# Tuning a nanobody against a PepSY-like protein

The target was a beta-lactamase-inhibitor-like, PepSY-like domain-containing protein from Bacteroidota. Its binding site lay mostly across beta strands and adjoining loops, extending toward the C-terminal tail.

Target sequence: MKKISLIILLGVSTALTFSSFKTTIVKTSQHRRIEEVEYDTINFESTIVSGVKLGGPYGALLEKLGSPDSVRKEETPDAQNSDHFEIYLYGKDSFYVMDEIVSGFELKSTKFQLDNLGGLKVGDPIAKVKKMFPKSYKFRDIDEFNPSWITISVQFGSSDSFLEIYCENSKIKSITTVTDDEEEEE

Starting binder, a 126-residue nanobody: QVQLVETGGGLVQPGGSLRLSCTASGFTFSSYAMNWVRQAPGKGLEWLSGISAFLGDTYYADSVKGRFTISRDNAKNTLYLQMNSLQPDDTAVYFCAKHKGKGGSRPVFISRFDYWGQGTQVTVSS

Modelled complex:
């Protein structure tokens, strides 16, 4: 069961800082019902963006989508080894490549579609998402100050990874892959 | 231990400017999207702006677009918010917050932020 807490964050702080932070969090904590959050799930390796398979070889980007506008090389520090990854840019859209495998994407234009998800793409009505993912839609996040801003999270299997479908004014504005961190440490 | 420390708040007259800083430690700053959130007296938390990891894409709430500018300096582990044309309804405690997931996801909801600073007070009054 996903824990719902009045304290969104636990930080190491002085007594004064902790008191101020705790008061702020309590004032703004609008907890979900005690009902456990349950998202619709999809299979990571069955997720295909205009012919490009997640978990597949990165060469599919070149074969299916053509030459990227640019490729940006990135490095994440690791105590055991440095992980290298690349970001393939196609205008406003991007694909993440790690270890020669397509590991994620950010779709912000109407150019690409999710083939095995009914061709879902940026610009589609939120009603399509509701029909495809009713459990995820039930637990959608709605921005308190901008209620037309809605995020629907579809889980990759039982992992900490999600397909995040962001909508503005009842239309999809972006479709991205995200991975949550581990539980917070003490 | 993750720490976020905001500085740069204060009292300013309407139409004035302030720059907030948030110094981060205890995590690989460059790998995470970072955000600014405010809480006005008697109100809930309002997401204002976010900046993605790696590509540095910036996002703004409509209430601050055109007036506020988010930026980051990964070499200094520091997040910034330049606030221009401040008005009395910008009076709030301003927090920086770390997104709990790695990558360039659009910052959309506060429930995805795992670590927060203590906040810095901004007061706009004549």
């Amino acid at each position: 069961m996903k824990k719902i807490s009045l304290i969104i964050l636990l930080g190491v702080s002085t007594a004064l800082t902790f008191s101020s932070f705790k008061t702020t969090i309590v004032k703004t904590s609008q907890h979900r019902r005690i009902e456990e959050v349950e998202y619709d799930t999809i299979n990571f390796e069955s997720t295909i963006v205009s012919g490009v398979k997640l978990g597949g070889p990165y060469g599919a980007l070149l074969e299916k989508l053509g030459s990227p506008d640019s490729v940006r090389k990135e490095e994440t520090p690791d105590a055991q080894n440095s992980d290298h990854f690349e970001i393939y840019l196609y205008g406003k859209d991007s694909f993440y490549v790690m270890d020669e495998i397509v590991s994620g994407f950010e779709l912000k234009s109407t150019k690409f579609q999710l083939d095995n998800l009914g061709g879902l793409k940026v610009g589609d009505p939120i009603a399509k998402v509701k029909k495809m993912f009713p459990k995820s839609y039930k637990f959608r996040d709605i921005d308190e100050f901008n209620p037309s801003w809605i995020t629907i999270s579809v889980q990759f299997g039982s992992s900490d990874s999600f397909l995040e479908i962001y909508c503005e004014n009842s239309k999809i504005k972006s479709i991205t892959t995200v991975t949550d961190d581990e539980e917070e440490e003490e | 231990q993750v720490q976020l420390v905001e500085t740069g708040g204060g009292l300013v007259q309407p139409g004035g400017s302030l720059r907030l800083s948030c110094t981060a430690s205890g995590f690989t700053f460059s790998s995470y999207a970072m955000n600014w959130v405010r809480q006005a007296p008697g109100k809930g938390l309002e997401w204002l702006s976010g900046i993605s990891a790696f590509l540095g894409d910036t996002y703004y709430a409509d209430s601050v677009k055109g007036r506020f500018t988010i930026s980051r300096d990964n070499a200094k582990n520091t997040l910034y918010l330049q606030m221009n044309s401040l008005q009395p309804d910008d009076t709030a405690v301003y927090f920086c917050a770390k997104h709990k997931g790695k990558g360039g996801s659009r910052p959309v909801f506060i429930s995805r932020f795992d670590y927060w600073g203590q906040g810095t007070q901004v007061t706009v009054s004549s």

Every structure and binding outcome here was computed, and none was measured. Each mutant was built on and compared with the template, meaning the best design up to that point. Residues are numbered sequentially along each chain, without an antibody numbering scheme.

## CDR2 against the strands

The mutation p.Leu55Val shortened a leucine in CDR2, the binder's second antigen-binding loop, that rested against the target's Arg72, Ile87 and Leu89. It was predicted to impair binding. The mutant could not be placed reliably on the target, but valine may simply have been too short to reach the same surface.

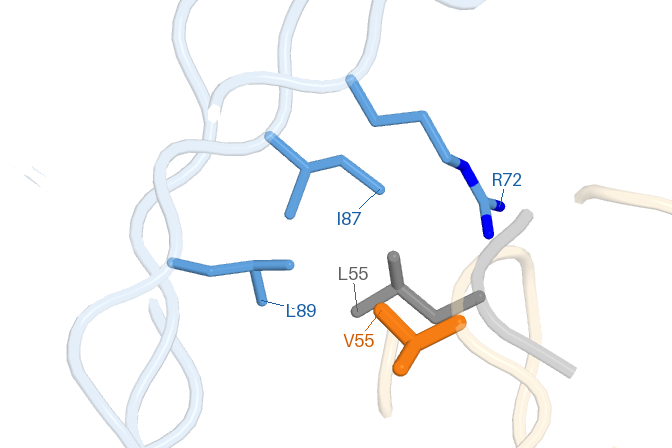
The p.Leu55Val site, with the old side chain in gray, the new one in orange and target residues Arg72, Ile87 and Leu89 in blue. Only one of the repeated predictions is pictured each time, with dashes for its possible hydrogen bonds; the text follows the consensus of the predictions, so the two can differ.

Next door, p.Phe54Ile replaced a residue whose ring lay against the target's Glu74, Thr76 and Phe85 and which made a backbone hydrogen bond with Arg72. The computed affinity declined. No dependable pose emerged, though a branched side chain was plausibly a poor substitute for a broad, flat ring.

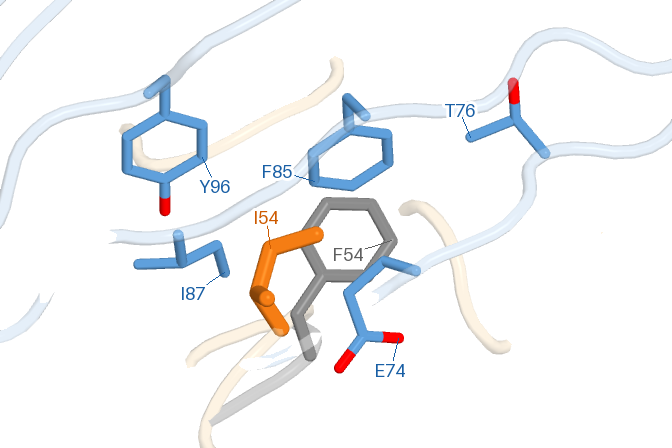
The p.Phe54Ile mutant laid onto the template's pose, with target Glu74, Thr76, Phe85, Ile87 and Tyr96.

## CDR3 and the acidic tail

In the binder's CDR3, p.Asp114Glu lengthened an acidic side chain that sat near the target's similarly charged Asp181. This mutant was predicted to bind less tightly than the template. Its placement was uncertain, but the longer side chain may have carried the repelling charge closer to the acidic tail.

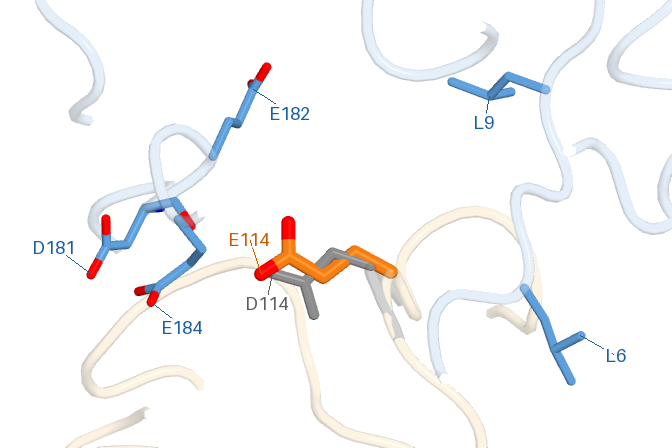
The p.Asp114Glu site with target Asp181, Glu182 and Glu184.

With p.Arg112Asn, the binder gave up an arginine that formed a salt bridge to the target's Asp180. The predicted outcome was a loss of affinity. The new contacts could not be established, but short, neutral asparagine presumably could not replace that attraction.

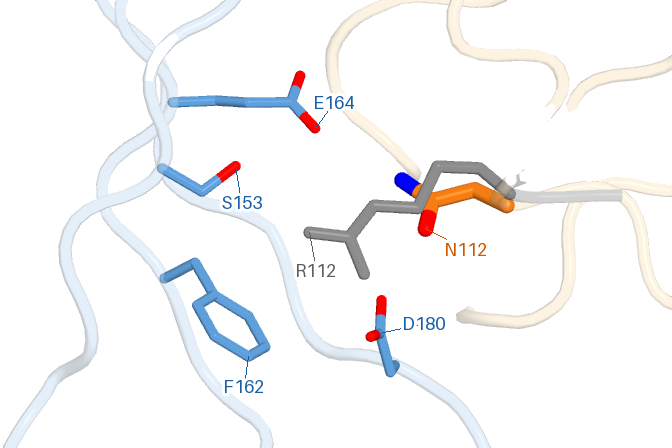
The p.Arg112Asn mutant laid onto the template's pose, with target Ser153, Phe162, Glu164 and Asp180.

The mutation p.Ile110Phe enlarged a CDR3 residue that had no consistent contact with the target. Carrying it, the nanobody was expected to be a far weaker binder. No trustworthy pose was available to explain why, although the ring might have disturbed the loop's own shape.

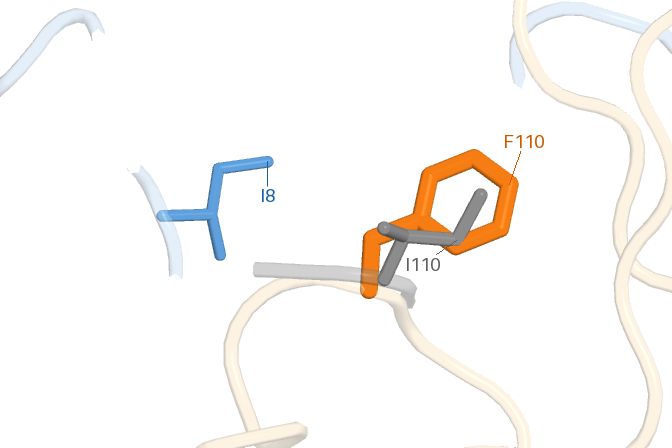
The p.Ile110Phe mutant laid onto the template's pose, with target Ile8.

## The CDR2 tip

Back in CDR2, p.Leu55Asp put a charge where leucine had met the target's Arg72, Ile87 and Leu89. It was predicted to impair binding severely, and the pose was unresolved. Aspartate can pair with arginine, but burying its charge beside hydrophobic side chains probably cost more than any pairing returned.

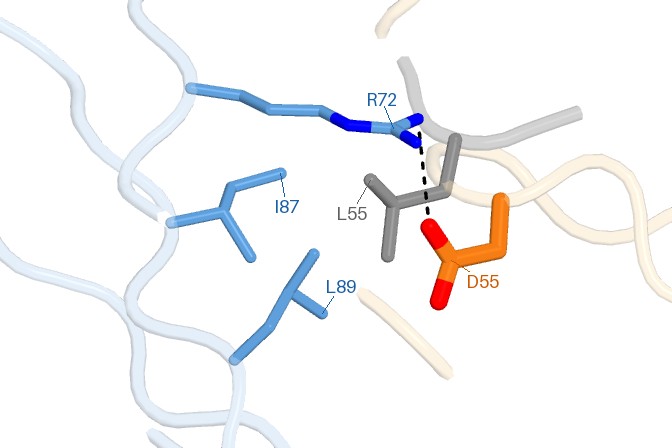
The p.Leu55Asp site with target Arg72, Ile87 and Leu89.

## CDR3 across the sheet

The mutation p.Gly101Arg added a long, positive side chain where the binder's glycine had only grazed the target's Thr179, Asp180 and Asp181. The predicted affinity improved, and this mutant became the template.

Arg101 formed salt bridges with the target's Glu164 and Asp180, hydrogen-bonded to Ser153 and lay against Phe162 and Val178. Arginine seemed well matched to this spot, offering a charged tip to the acids and a long stem to the nonpolar surface. The pose also shifted: the binder's Lys100 and Arg112 lost their bridges to target Asp180, with Arg112 gaining one to Asp141, and the binder's Tyr59 lost its hydrogen bond to target Lys108.

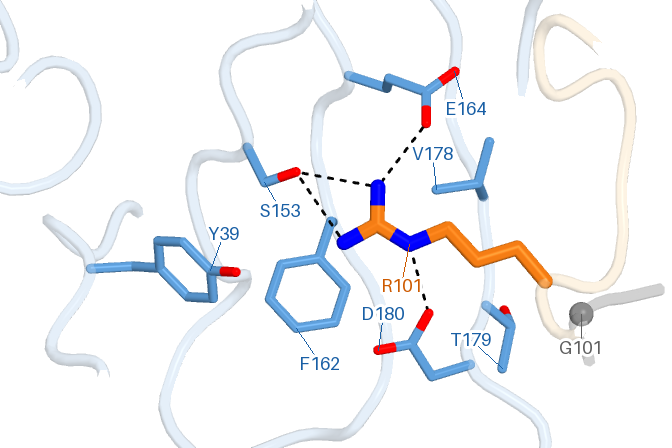
The p.Gly101Arg site with target Ser153, Phe162, Glu164, Val178 and Asp180.

Further along CDR3, p.Ser111Ile replaced a small polar residue that lacked a regular partner on the target. The mutant was predicted to bind far less tightly than the template. Its pose was unreliable, so contacts offered no explanation, but a bulky, branched residue may have strained the loop.

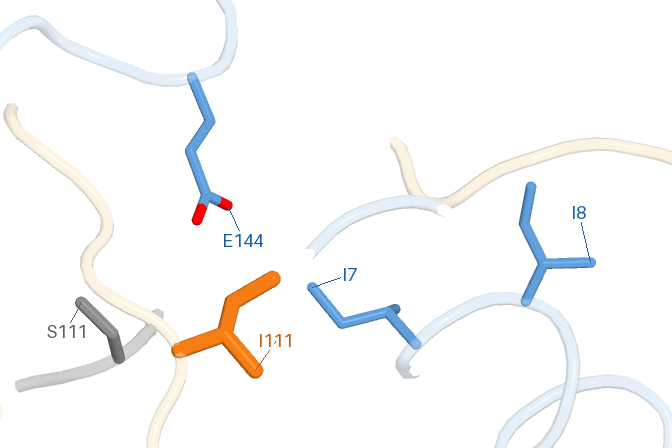
The p.Ser111Ile site with target Ile7, Ile8 and Glu144.

The mutation p.Arg106Tyr removed a binder arginine that leaned on the target's Tyr166, hydrogen-bonded to it and formed a salt bridge with Glu168. The prediction was essentially no change in affinity, so the template stayed. In a shifted pose, the tyrosine lay against target Tyr166 and Lys173, and this packing, with adjustments elsewhere, perhaps offset the lost polar contacts.

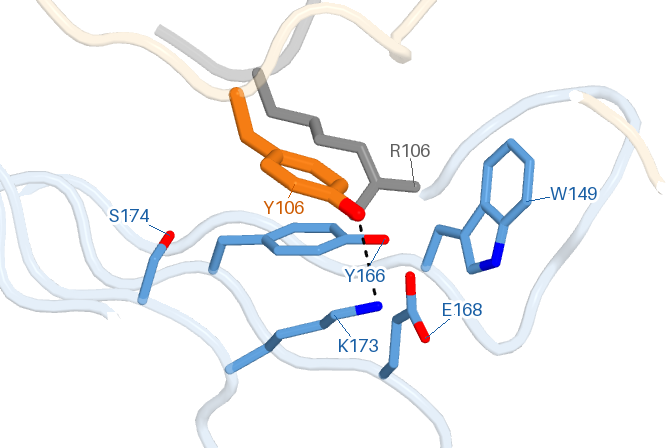
The p.Arg106Tyr site with target Tyr166, Glu168 and Lys173.

## The edge of CDR2

With p.Gly56Asp, a charge arrived at a CDR2 position that made no lasting target contact. The resulting nanobody was expected to bind about as well as the template and was not kept. The pose moved, but the aspartate also found no steady partner, which probably explained the tolerance.

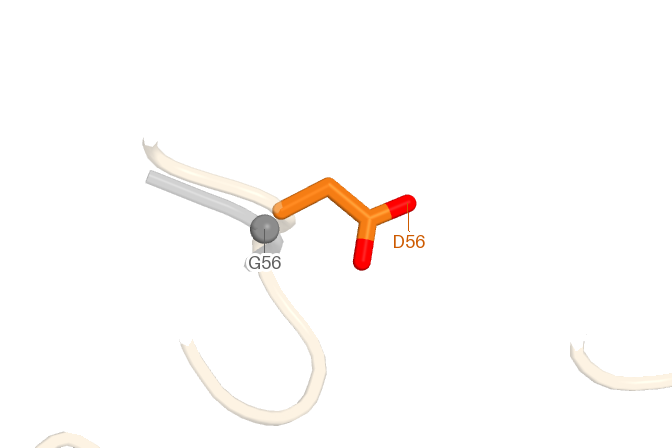
The p.Gly56Asp site, with no target residue close enough to draw.

## Beside the target's Tyr166

The mutation p.Arg106Pro put a rigid residue in place of the arginine that engaged the target's Tyr166 and Glu168. It made no appreciable difference to predicted binding and was set aside. Proline still touched Tyr166, and a shift brought the binder's Phe109 onto target Trp149 and Tyr166, and its Ile110 onto target Phe145, possibly compensating for the missing salt bridge.

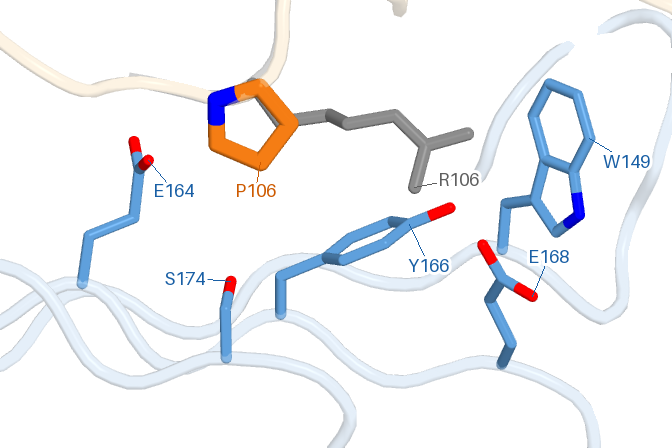
The p.Arg106Pro site with target Trp149, Tyr166 and Glu168.

In p.Arg106Leu, a hydrophobic chain replaced that same partner of target Tyr166 and Glu168. The computed affinity held steady, and the template kept its arginine. Leucine rested on Tyr166, with the same neighbouring gains as proline. All the residues tried here touched that ring, suggesting that the charge was dispensable while packing remained.

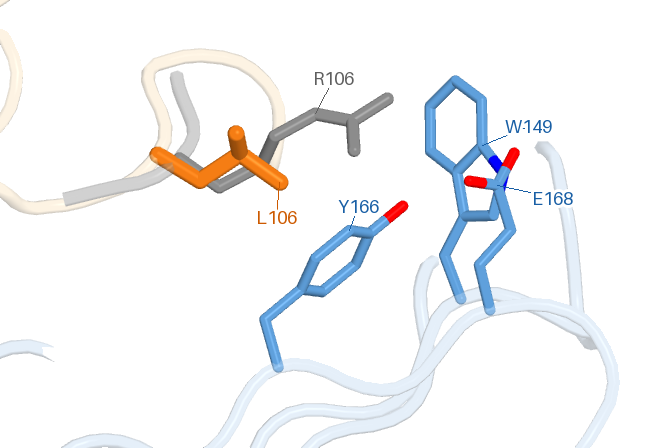
The p.Arg106Leu site with target Trp149, Tyr166 and Glu168.

## CDR2 beside the target's Arg72

The mutation p.Leu55Asn swapped the binder's leucine, by then contacting target Arg72 and Leu89, for a neutral polar residue of similar size. This mutant was predicted to bind far less tightly than the template and had no convincing pose. Since asparagine and aspartate both brought large losses and valine a more moderate one, the position appeared to need hydrophobicity first and reach second.

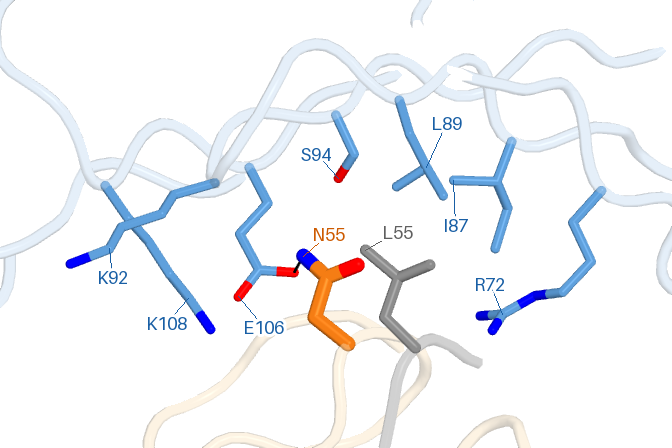
The p.Leu55Asn site with target Arg72, Ile87, Leu89 and Ser94.

## Along the CDR3 backbone

With p.Val108Gly, the binder shed a side chain that had rested on the target's Trp149. The predicted outcome was a large gain of affinity, and the mutation joined p.Gly101Arg in the template.

Glycine itself only brushed target Asp143. However, the pose shifted, and the binder's neighbouring Phe109 gained a backbone hydrogen bond to Asp143 and packing against target Trp149 and Tyr166. Glycine's small size and flexibility probably let the loop settle more closely. Similar packing had appeared with proline or leucine at position 106 without a net benefit, so the backbone fit may have been the important difference.

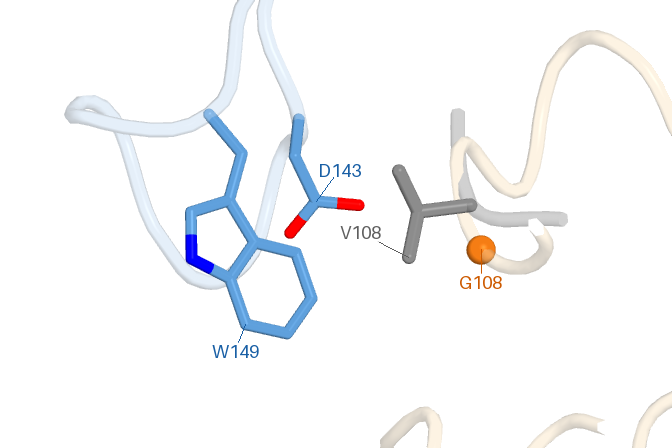
The p.Val108Gly site with target Asp143 and Trp149.

The mutation p.Lys100Asn changed a CDR3 residue whose backbone hydrogen-bonded to that of the target's Asp181. Carrying it, the nanobody was predicted to be a stronger binder, and it became the template. Asparagine kept the backbone bond, while the binder's Arg112 lost packing against target Thr151 and a salt bridge with Glu164. These contacts did not explain the gain.

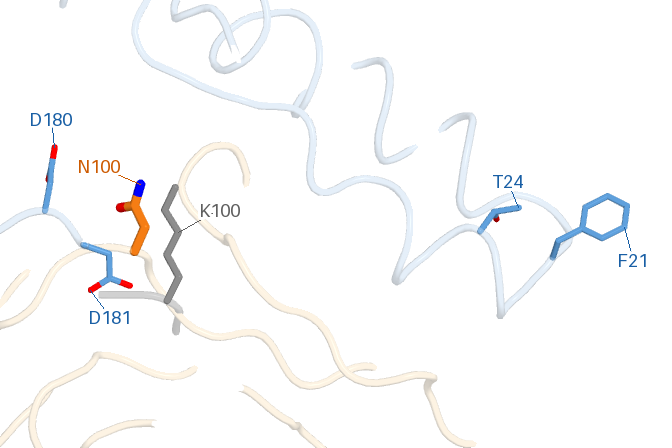
The p.Lys100Asn site with target Phe21, Thr24, Asp180 and Asp181.

## CDR1 and the loop around the target's Pro77

In CDR1, p.Thr28Tyr enlarged a residue that sat against the target's Glu75 and Pro77. It made little difference to predicted binding and was not carried forward. The pose adjusted and tyrosine met target Thr76 and Pro77, apparently trading one contact for another of similar value.

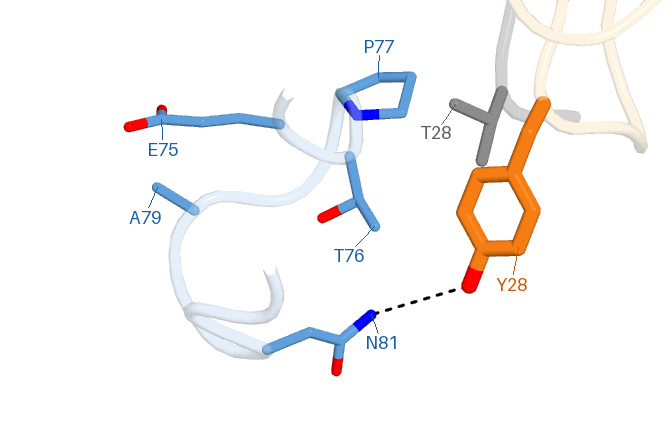
The p.Thr28Tyr site with target Glu75, Thr76 and Pro77.

Nearby, p.Ser31Ile replaced a binder serine that only skimmed target Glu75 and Pro77. The modelled affinity stayed about level, leaving the template unchanged. Isoleucine made fuller contact with both residues in a shifted pose, but extra packing on this loop seemed to count for little.

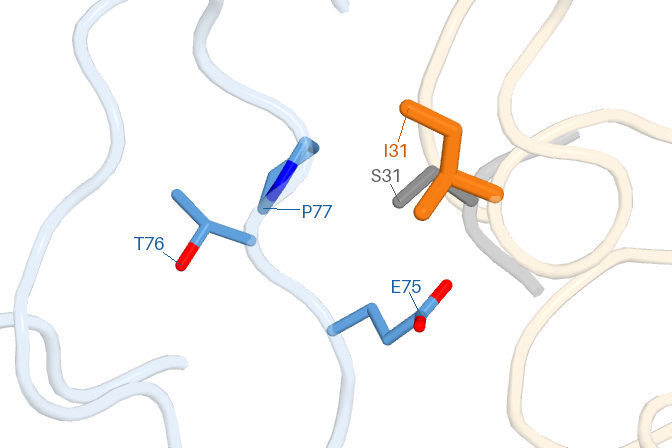
The p.Ser31Ile site with target Glu75, Thr76 and Pro77.

## CDR3 near the target's Trp149

The mutation p.Phe109Val removed a binder ring nestled among the target's Asp141, Ile142, Asp143, Trp149, Ile150, Thr151 and Tyr166. The mutant was predicted to bind far less tightly than the template. The pose moved, and valine made only glancing contact with Asp141, Asp143 and Thr151, probably leaving much of the ring's space unfilled.

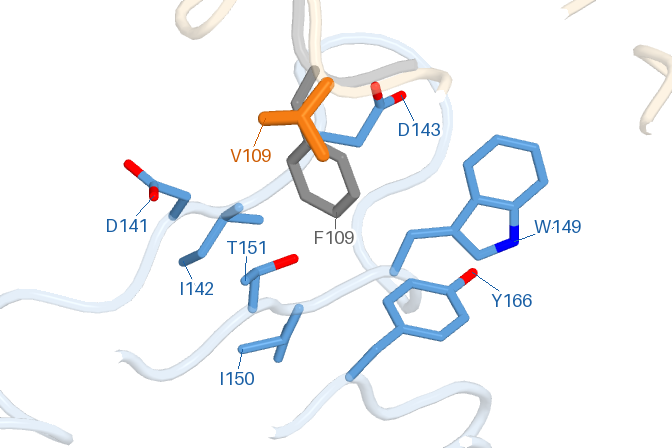
The p.Phe109Val site with target Asp141, Ile142, Asp143, Trp149, Ile150, Thr151 and Tyr166.

## The whole interface

The best design carried p.Lys100Asn/p.Gly101Arg/p.Val108Gly. It ranked far above the start in predicted binding, and its interface was modelled with confidence.

Final sequence: QVQLVETGGGLVQPGGSLRLSCTASGFTFSSYAMNWVRQAPGKGLEWLSGISAFLGDTYYADSVKGRFTISRDNAKNTLYLQMNSLQPDDTAVYFCAKHNRKGGSRPGFISRFDYWGQGTQVTVSS

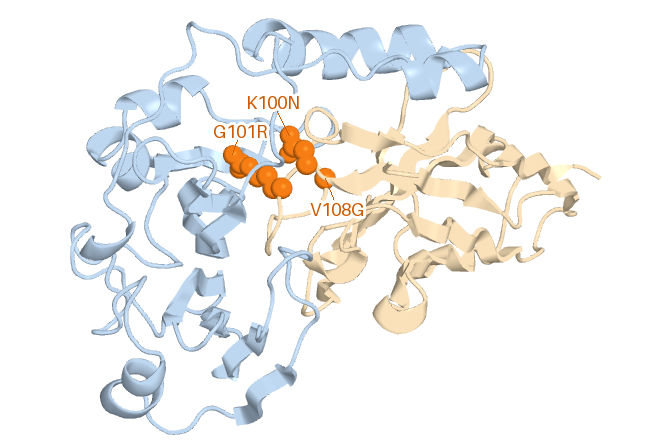
The final complex, with the target in pale blue, the binder in pale orange and side chains that differ from the start as orange spheres.

In the binder's CDR3, the predictions favored a large aromatic ring at 109, glycine beside it at 108, and arginine at 101 reaching the target's Glu164 and Asp180. They also preferred arginine to asparagine at 112, but asparagine to lysine at 100, where the contact ran through the backbone. In CDR2, they favored phenylalanine at 54 and leucine at 55 against the target's hydrophobic strand residues.

Binder positions 28, 31, 56 and 106 tolerated the substitutions tried without benefiting. The changes to avoid, according to the predictions, were polar or shorter residues at 55, loss of the rings at 54 and 109, extra bulk at 110 and 111, and a longer acid at 114 beside the target's acidic tail.